An arginine on one strand of the target sits amid the starting binder's contacts, paired with acidic side chains from neighbouring helices. The target is a cupin 2 conserved barrel domain-containing protein from Hyphomicrobiales, possibly one domain of it, and the binder is a 73-residue minibinder. All structures and binding effects here are a model's estimates, not measurements.

Target: MAAETVTAQIPAEELEARHLEAEKRYGNFRYQKPEGVSAGKGFVALHRTDLFKAVVQIVKKGGGENNLHYHSRVDTFWMVIKGRVRFYGPNDVLIGEFGPNEGTVTPRFSRYWFESAGDEELELLQVAAYAPHAKDGGRTDVSAQRFVPGTGELYSAAEKK

Starting binder: SKEAIAQALLDRMAAGKESEEQMLELFKAYTGNPNPSEEDEFLFGIIWDFGRDDPTVTDDLIYSMLLQLVRAQ

In silico complex, binder last:
């Protein structure tokens, strides 16, 4: 045991037990675009903890788009895997258009919406990170829905045990 | 009906009075399956996360994802 916190605070056995418990929860995943997403939007779940949610959104052109909204307690990391996306702010001012390996961050309180902008179905990585001590994401809609998103389909990319 | 179960779960999530753990117990009780697979519990947690992120835009989406999961039980 290399270091006890100032003489005997935590025994080495207790620290090792914490390591072993945490190591049971490694979360491997393998993303693959599902066949035949029939709704306007699909979600491929990669992983979640109490600090973040990670999914890939499958977004059809003209479907599954969100209205202008903001989150008071969530920063979101976005990166394109395949296809193209346009993100917009208030009054449809363009935040940016992104293709594969490009993306943006929508921090807490930023107002945004996005749409699929290319000929291919959009595959968009979303990692929503919760503010410290957040109990929920705090989403507030600013405008009416632009597109009817239809139904959503949910898949898992988590490796089975 | 499975549609009624999905709607009831959506209504309880929207009311915001239950924790995630309590909502999972309601899911088990309403579906009559006390032992969902690990994958289905993971997916339920993902649906819960969406519900707390987007309570107005996701009602139709949350319902459809809940119904999909309820039908798989």
């Amino acid at each position: 045991m290399a270091a006890e916190t100032v003489t005997a605070q935590i025994p080495a056995e207790e620290l090792e037990a914490r390591h072993l418990e945490a190591e049971k929860r490694y979360g491997n995943f393998r993303y693959q675009k599902p066949e035949g997403v029939s709704a306007g939007k699909g979600f491929v779940a990669l992983h979640r903890t109490d600090l973040f949610k990670a999914v890939v959104q499958i977004v059809k052109k003209g479907g599954g788009e969100n209205n202008l909204h903001y989150h008071s307690r969530v920063d979101t990391f976005w990166m394109v895997i395949k296809g193209r996306v346009r993100f917009y702010g208030p009054n449809d001012v363009l935040i940016g258009e992104f293709g594969p390996n490009e993306g943006t961050v929508t921090p807490r309180f930023s107002r945004y919406w996005f749409e699929s902008a290319g000929d291919e179905e959009l595959e968009l990585l979303q990692v929503a990170a919760y503010a410290p001590h957040a109990k929920d994401g705090g989403r507030t809609d600013v405008s009416a829905q632009r597109f009817v998103p239809g139904t959503g389909e949910l898949y898992s990319a988590a490796e089975k045990k | 009906s499975k549609e009624a179960i999905a709607q009831a779960l959506l209504d309880r999530m929207a009311a915001g009075k239950e924790s995630e753990e309590q909502m999972l117990e309601l899911f088990k009780a309403y579906t009559g399956n006390p032992n969902p697979s690990e994958e289905d519990e993971f997916l339920f947690g993902i649906i819960w996360d969406f519900g707390r992120d987007d309570p107005t835009v996701t009602d139709d989406l949350i319902y459809s994802m809940l119904l999909q999961l309820v039908r798989a039980q």

Each variant is made from the best design so far, called the reference, and compared with it. Replacements are always in the binder.

## Position 43

How does predicted affinity change with Leu43Tyr? It falls. In helix 3, leucine rests against the target's Leu154 and Ser156. Tyrosine also reaches Tyr155, but binder Glu39 leaves Ser156, so the bulkier ring may disturb its neighbours.

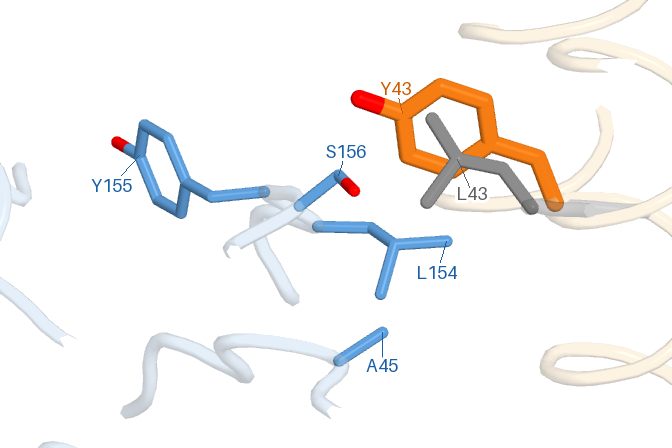
Leu43Tyr near Leu154, Tyr155 and Ser156, with the old side chain gray, the new one orange and target residues blue. Dashes in these pictures mark polar contacts in a single prediction; the description keeps to bonds found in a majority of the models.

## Positions 39 and 61

What is the expected outcome of Glu39Ala + Leu61Arg? Probably diminished binding. Alanine in helix 3 gives up a salt bridge to the target's Lys160. In helix 4, arginine trades packing on target Thr151 for a place near the like-charged Lys41. Either could be costly.

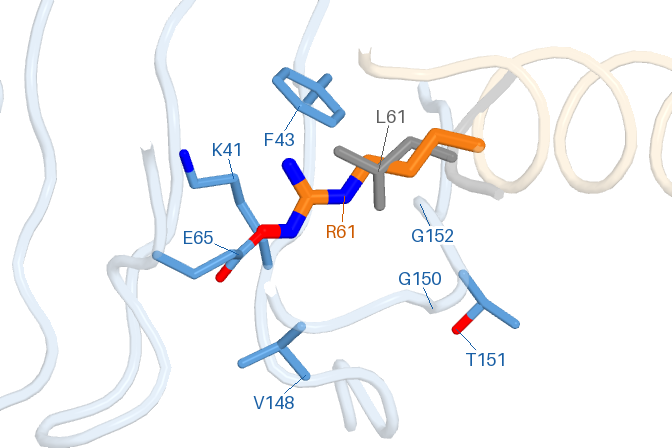
Leu61Arg near the target's Lys41 and Thr151.

## Positions 20 and 45

Does the Glu20Trp + Gly45Tyr variant gain or lose affinity? It is predicted to lose. Glu20 in helix 2 forms a salt bridge with the target's Arg48, and Gly45 in helix 3 hydrogen-bonds to it through the backbone. Both bonds disappear, and tyrosine's packing on the arginine apparently cannot compensate.

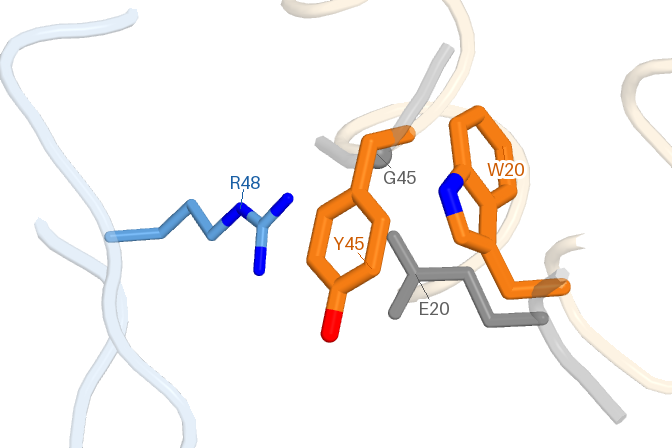
Glu20Trp + Gly45Tyr around the target's Arg48.

## Position 61

What does Leu61Gln do to predicted affinity? It rises, and this variant becomes the reference. Glutamine keeps leucine's contact with the target's Thr151, adds Gly152 and hydrogen-bonds to the Gly150 backbone. A neutral amide plausibly suits this loop's exposed backbone.

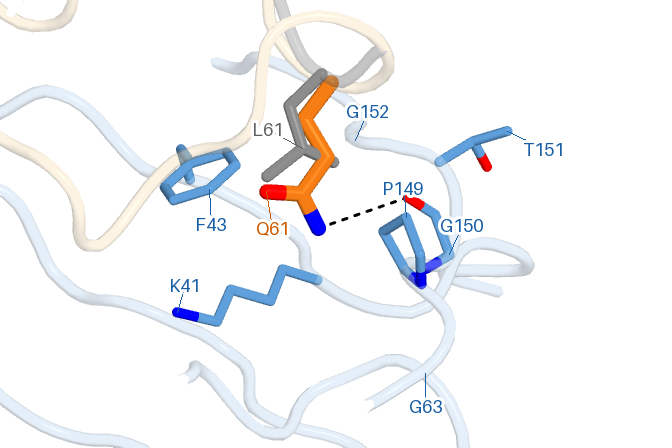
Leu61Gln beside the target's Gly150, Thr151 and Gly152.

## Positions 49 and 50

What binding is expected from Asp49Val + Phe50His? Probably much weaker binding. In helix 3, valine cannot keep aspartate's salt bridges to the target's Arg48 and Lys135. Histidine hydrogen-bonds to target Lys53 but loses phenylalanine's contact with Val55. Charge pairing and nonpolar packing suffer together.

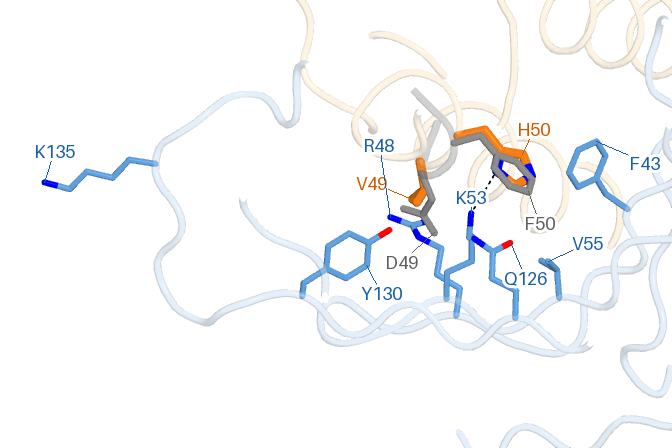
Asp49Val + Phe50His among the target's Arg48, Lys53, Val55 and Lys135.

## Position 64

Would Ser64His gain or lose affinity against the reference? Neither, in the prediction, so serine stays. Histidine preserves the hydrogen bond from helix 4 to the target's Gly152 backbone and adds packing on Thr151, without evident benefit.

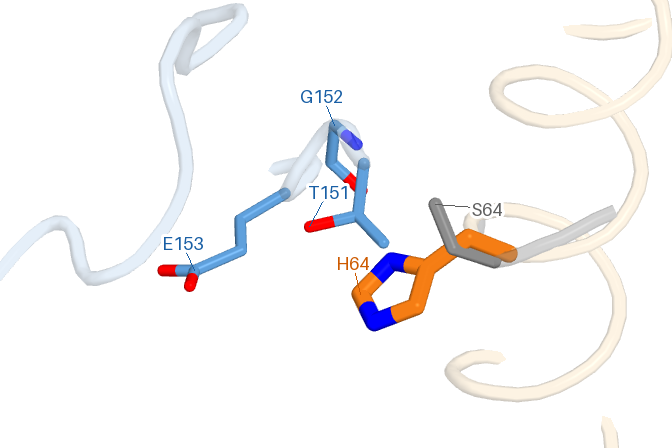
Ser64His beside the target's Thr151 and Gly152.

## Position 20

How does predicted affinity respond to Glu20Arg? It falls sharply. The salt bridge to the target's Arg48 becomes an encounter between positive charges. Repulsion probably compounds the loss of the pairing.

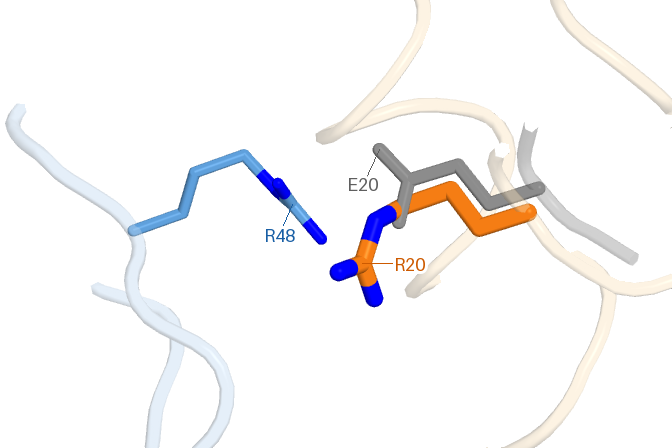
Glu20Arg facing the target's Arg48.

## Positions 48 and 61

What is the likely result of Trp48Tyr + Gln61Met? Binding is expected to weaken. Tyrosine in helix 3 loses tryptophan's contact with the target's Lys135. Methionine spreads onto target Lys41 and Phe43 but drops the hydrogen bond to Gly150. The cost cannot be assigned to either alone.

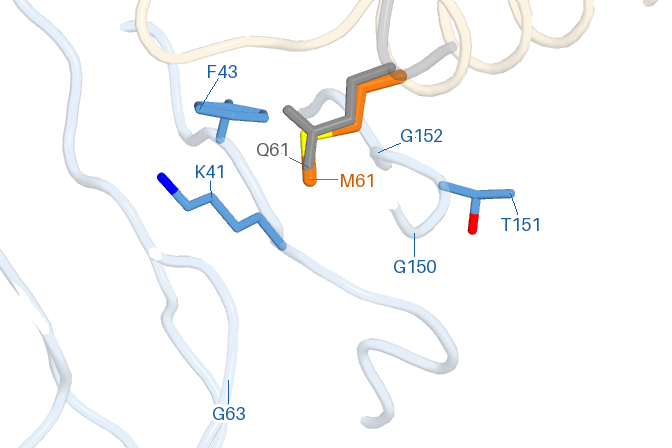
Gln61Met near the target's Lys41, Phe43 and Gly150.

## Position 46

Is affinity gained or lost with Ile46Leu? The model predicts a large loss. This helix 3 residue still touches the target's Ala45 and Val55, but shifts from Arg48 to Lys53. The isomers are equally nonpolar, so the position of the branch seems to matter.

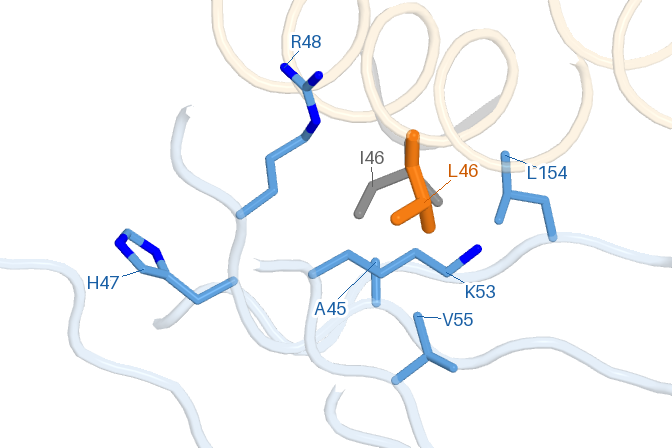
Ile46Leu among the target's Ala45, Arg48, Lys53 and Val55.

## Positions 49 and 52

Where does Asp49Phe + Arg52Lys take predicted affinity? Steeply down. Phenylalanine lies against the target's Arg48 and Tyr130, but aspartate's salt bridges vanish. Lysine, further along helix 3, loses arginine's hydrogen bond to the target's Gly137 backbone and only grazes that loop. Both losses may contribute.

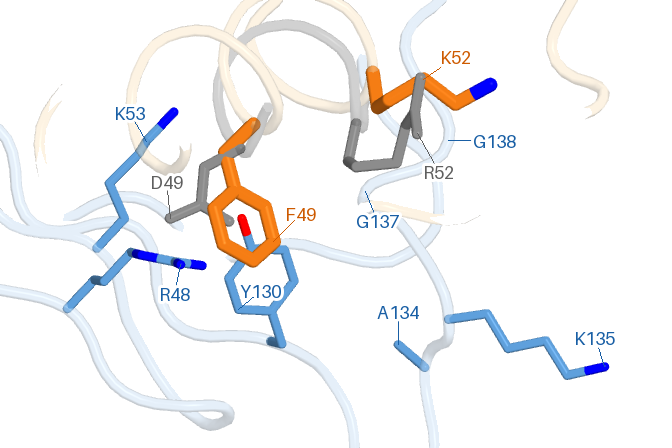
Asp49Phe + Arg52Lys near the target's Arg48, Tyr130, Lys135 and Gly137.

## Positions 39 and 52

What outcome is expected for Glu39Lys + Arg52Ser? Probably unchanged binding, and the reference stands. Position 39 still contacts the target's Ser156, while serine keeps touching Lys135 without the bond to Gly137. Arginine may be dispensable here, unless the replacements offset each other.

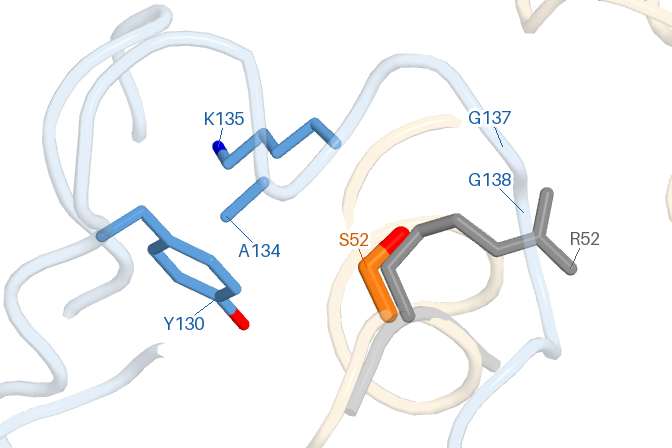
Arg52Ser near the target's Lys135 and Gly137.

## Position 48

Does Trp48Phe win or give up affinity? Neither is predicted, so tryptophan remains. Both rings lie against the target's Lys135, suggesting that the smaller one covers the lysine's hydrocarbon stem adequately.

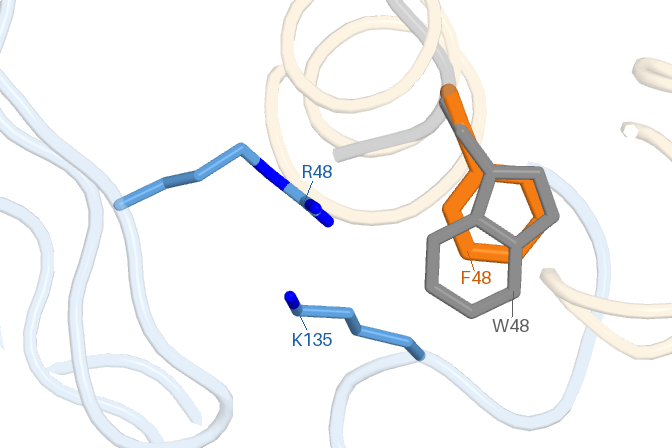
Trp48Phe near the target's Arg48 and Lys135.

## Positions 14 and 51

How does predicted affinity move with Ala14Leu + Gly51Ala? It rises, and both replacements enter the reference. Leucine in helix 1 brushes the target's Arg139, where alanine had no stable contact. Gly51 only skimmed that residue, whereas Ala51 hydrogen-bonds to it through the backbone, as binder Phe50's bond to it disappears. Alanine may steady helix 3, but neither replacement is tested alone.

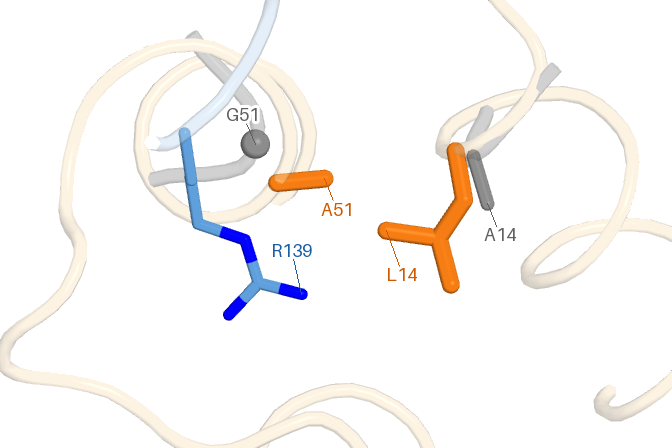
Ala14Leu + Gly51Ala around the target's Arg139.

## Positions 50 and 56

What is expected of Phe50Asp + Thr56Tyr? Probably greatly diminished binding. Aspartate pairs with the target's Lys53 but abandons Phe43 and Val55. In the loop after helix 3, tyrosine loses threonine's hydrogen bonds to target Lys41 and Gln57 and its packing on His69 and Trp78. The new salt bridge seems a poor exchange.

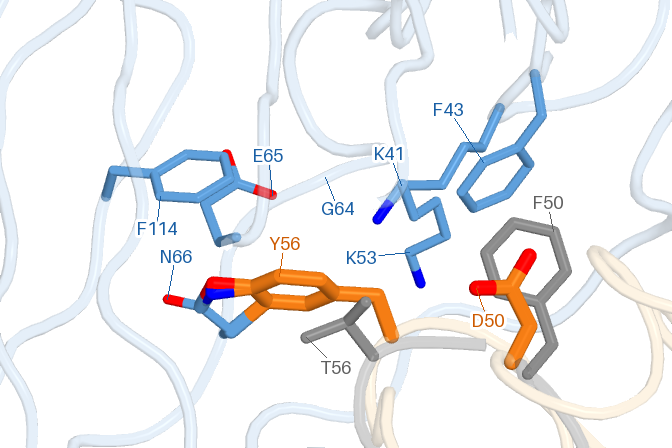
Phe50Asp + Thr56Tyr near the target's Phe43, Lys53, Asn66 and Phe114, with the old binder laid onto the new pose.

## Position 52

Does Arg52Lys alone gain or lose affinity? It is predicted to lose. Lysine keeps the charge and the packing on the target's Lys135, but not the hydrogen bonds to the Lys135 and Asp136 backbone. Those bonds may matter, though serine's earlier tolerance, in a different background, leaves the explanation incomplete.

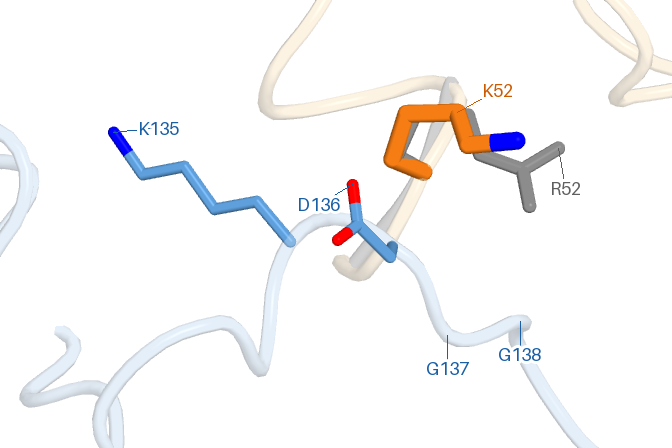
Arg52Lys beside the target's Lys135 and Asp136.

## Position 46 and an indole

What happens to predicted affinity with Ile46Trp? It drops sharply. Tryptophan reaches the target's His47 and Lys53 but leaves Leu154, while binder Phe42 loses target His47 and Arg48. The large ring probably crowds a space that fits isoleucine.

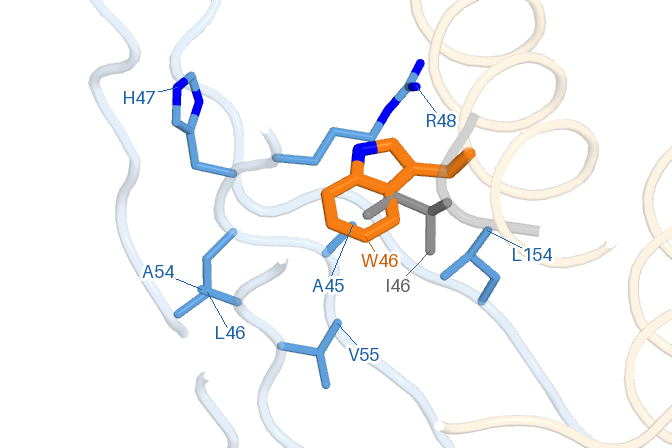
Ile46Trp among the target's Ala45, His47, Arg48, Val55 and Leu154.

## Positions 45 and 46

What binding outcome is expected from Gly45Thr + Ile46Lys? Probably far weaker binding, with no reliable bound arrangement to inspect. Threonine adds bulk where glycine approached the target's Arg48, and lysine puts charge where isoleucine met Ala45, Val55 and Leu154. Either might disrupt docking.

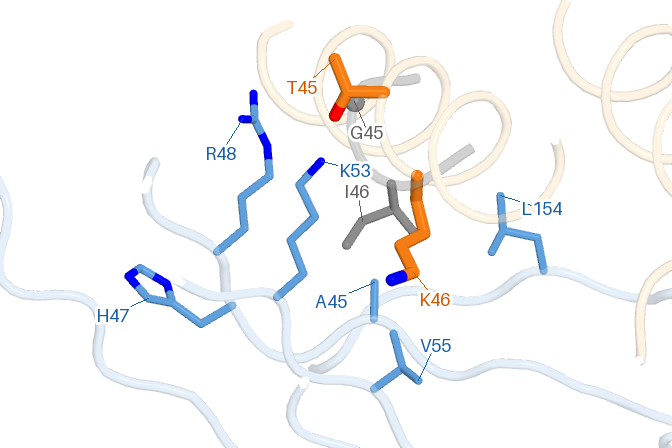
Gly45Thr + Ile46Lys with the target's Ala45, Arg48, Val55 and Leu154.

## Position 54

Is the Asp54Glu variant ahead or behind in affinity? Far behind, by prediction. This loop residue keeps its salt bridge to the target's Lys53 and its hydrogen bond to Gln126, so its own contacts do not explain the drop. The longer side chain may displace its neighbours, since binder Ala51 and Arg52 lose their bonds to target Arg139 and Lys135, respectively.

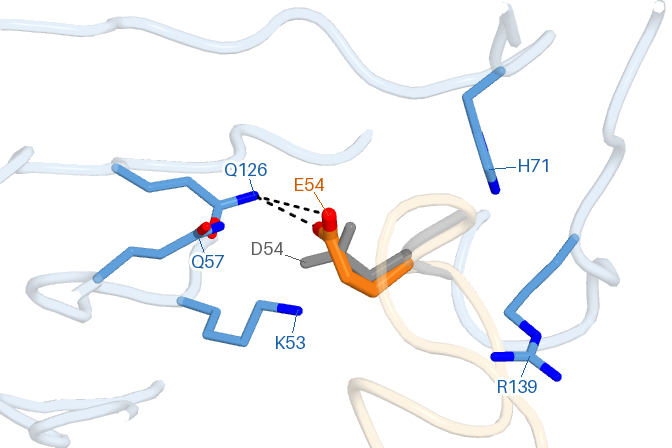
Asp54Glu near the target's Lys53, Gln126 and Arg139.

## The resulting design

The best design carries Ala14Leu + Gly51Ala + Leu61Gln. It is predicted to bind far better than the start, with a confidently modelled interface.

Final binder: SKEAIAQALLDRMLAGKESEEQMLELFKAYTGNPNPSEEDEFLFGIIWDFARDDPTVTDDQIYSMLLQLVRAQ

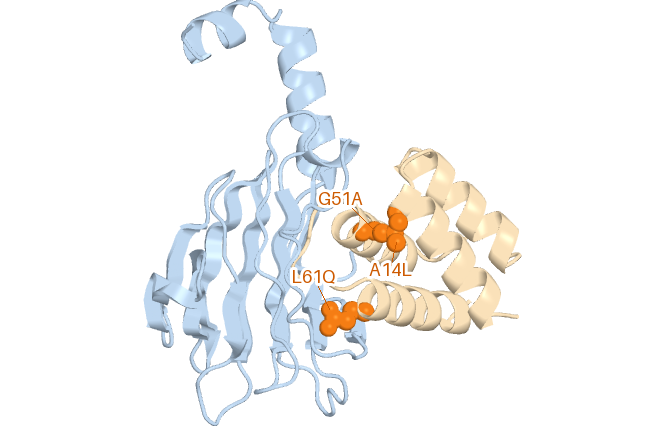
The final complex, with the target pale blue, the binder pale orange and side chains differing from the start as orange spheres.

## What the target wants

The predictions favor a nonpolar face on helix 3. Binder Phe42, Leu43, Ile46 and Phe50 cover the target's Phe43, Ala45, Val55 and Leu154, and isoleucine beats every alternative tried at 46.

Around that face, they favor acids facing the target's positive charges: Glu20 and Asp49 at Arg48, and the short Asp54 at Lys53. Binder Gly45 and Thr56 keep their hydrogen bonds with little bulk, and arginine is preferred to lysine at 52. Neutral, polar glutamine suits 61, although its bond to target Gly150 is absent from the final model. Leu14 and Ala51 are supported as a pair, while 48 tolerates phenylalanine and 64 histidine.

The predictions argue against positive charge facing the target's Arg48, extra bulk at binder positions 43 and 46, and, from paired replacements only, polar residues at 50. Even conservative replacements can carry a large predicted cost where the fit is close.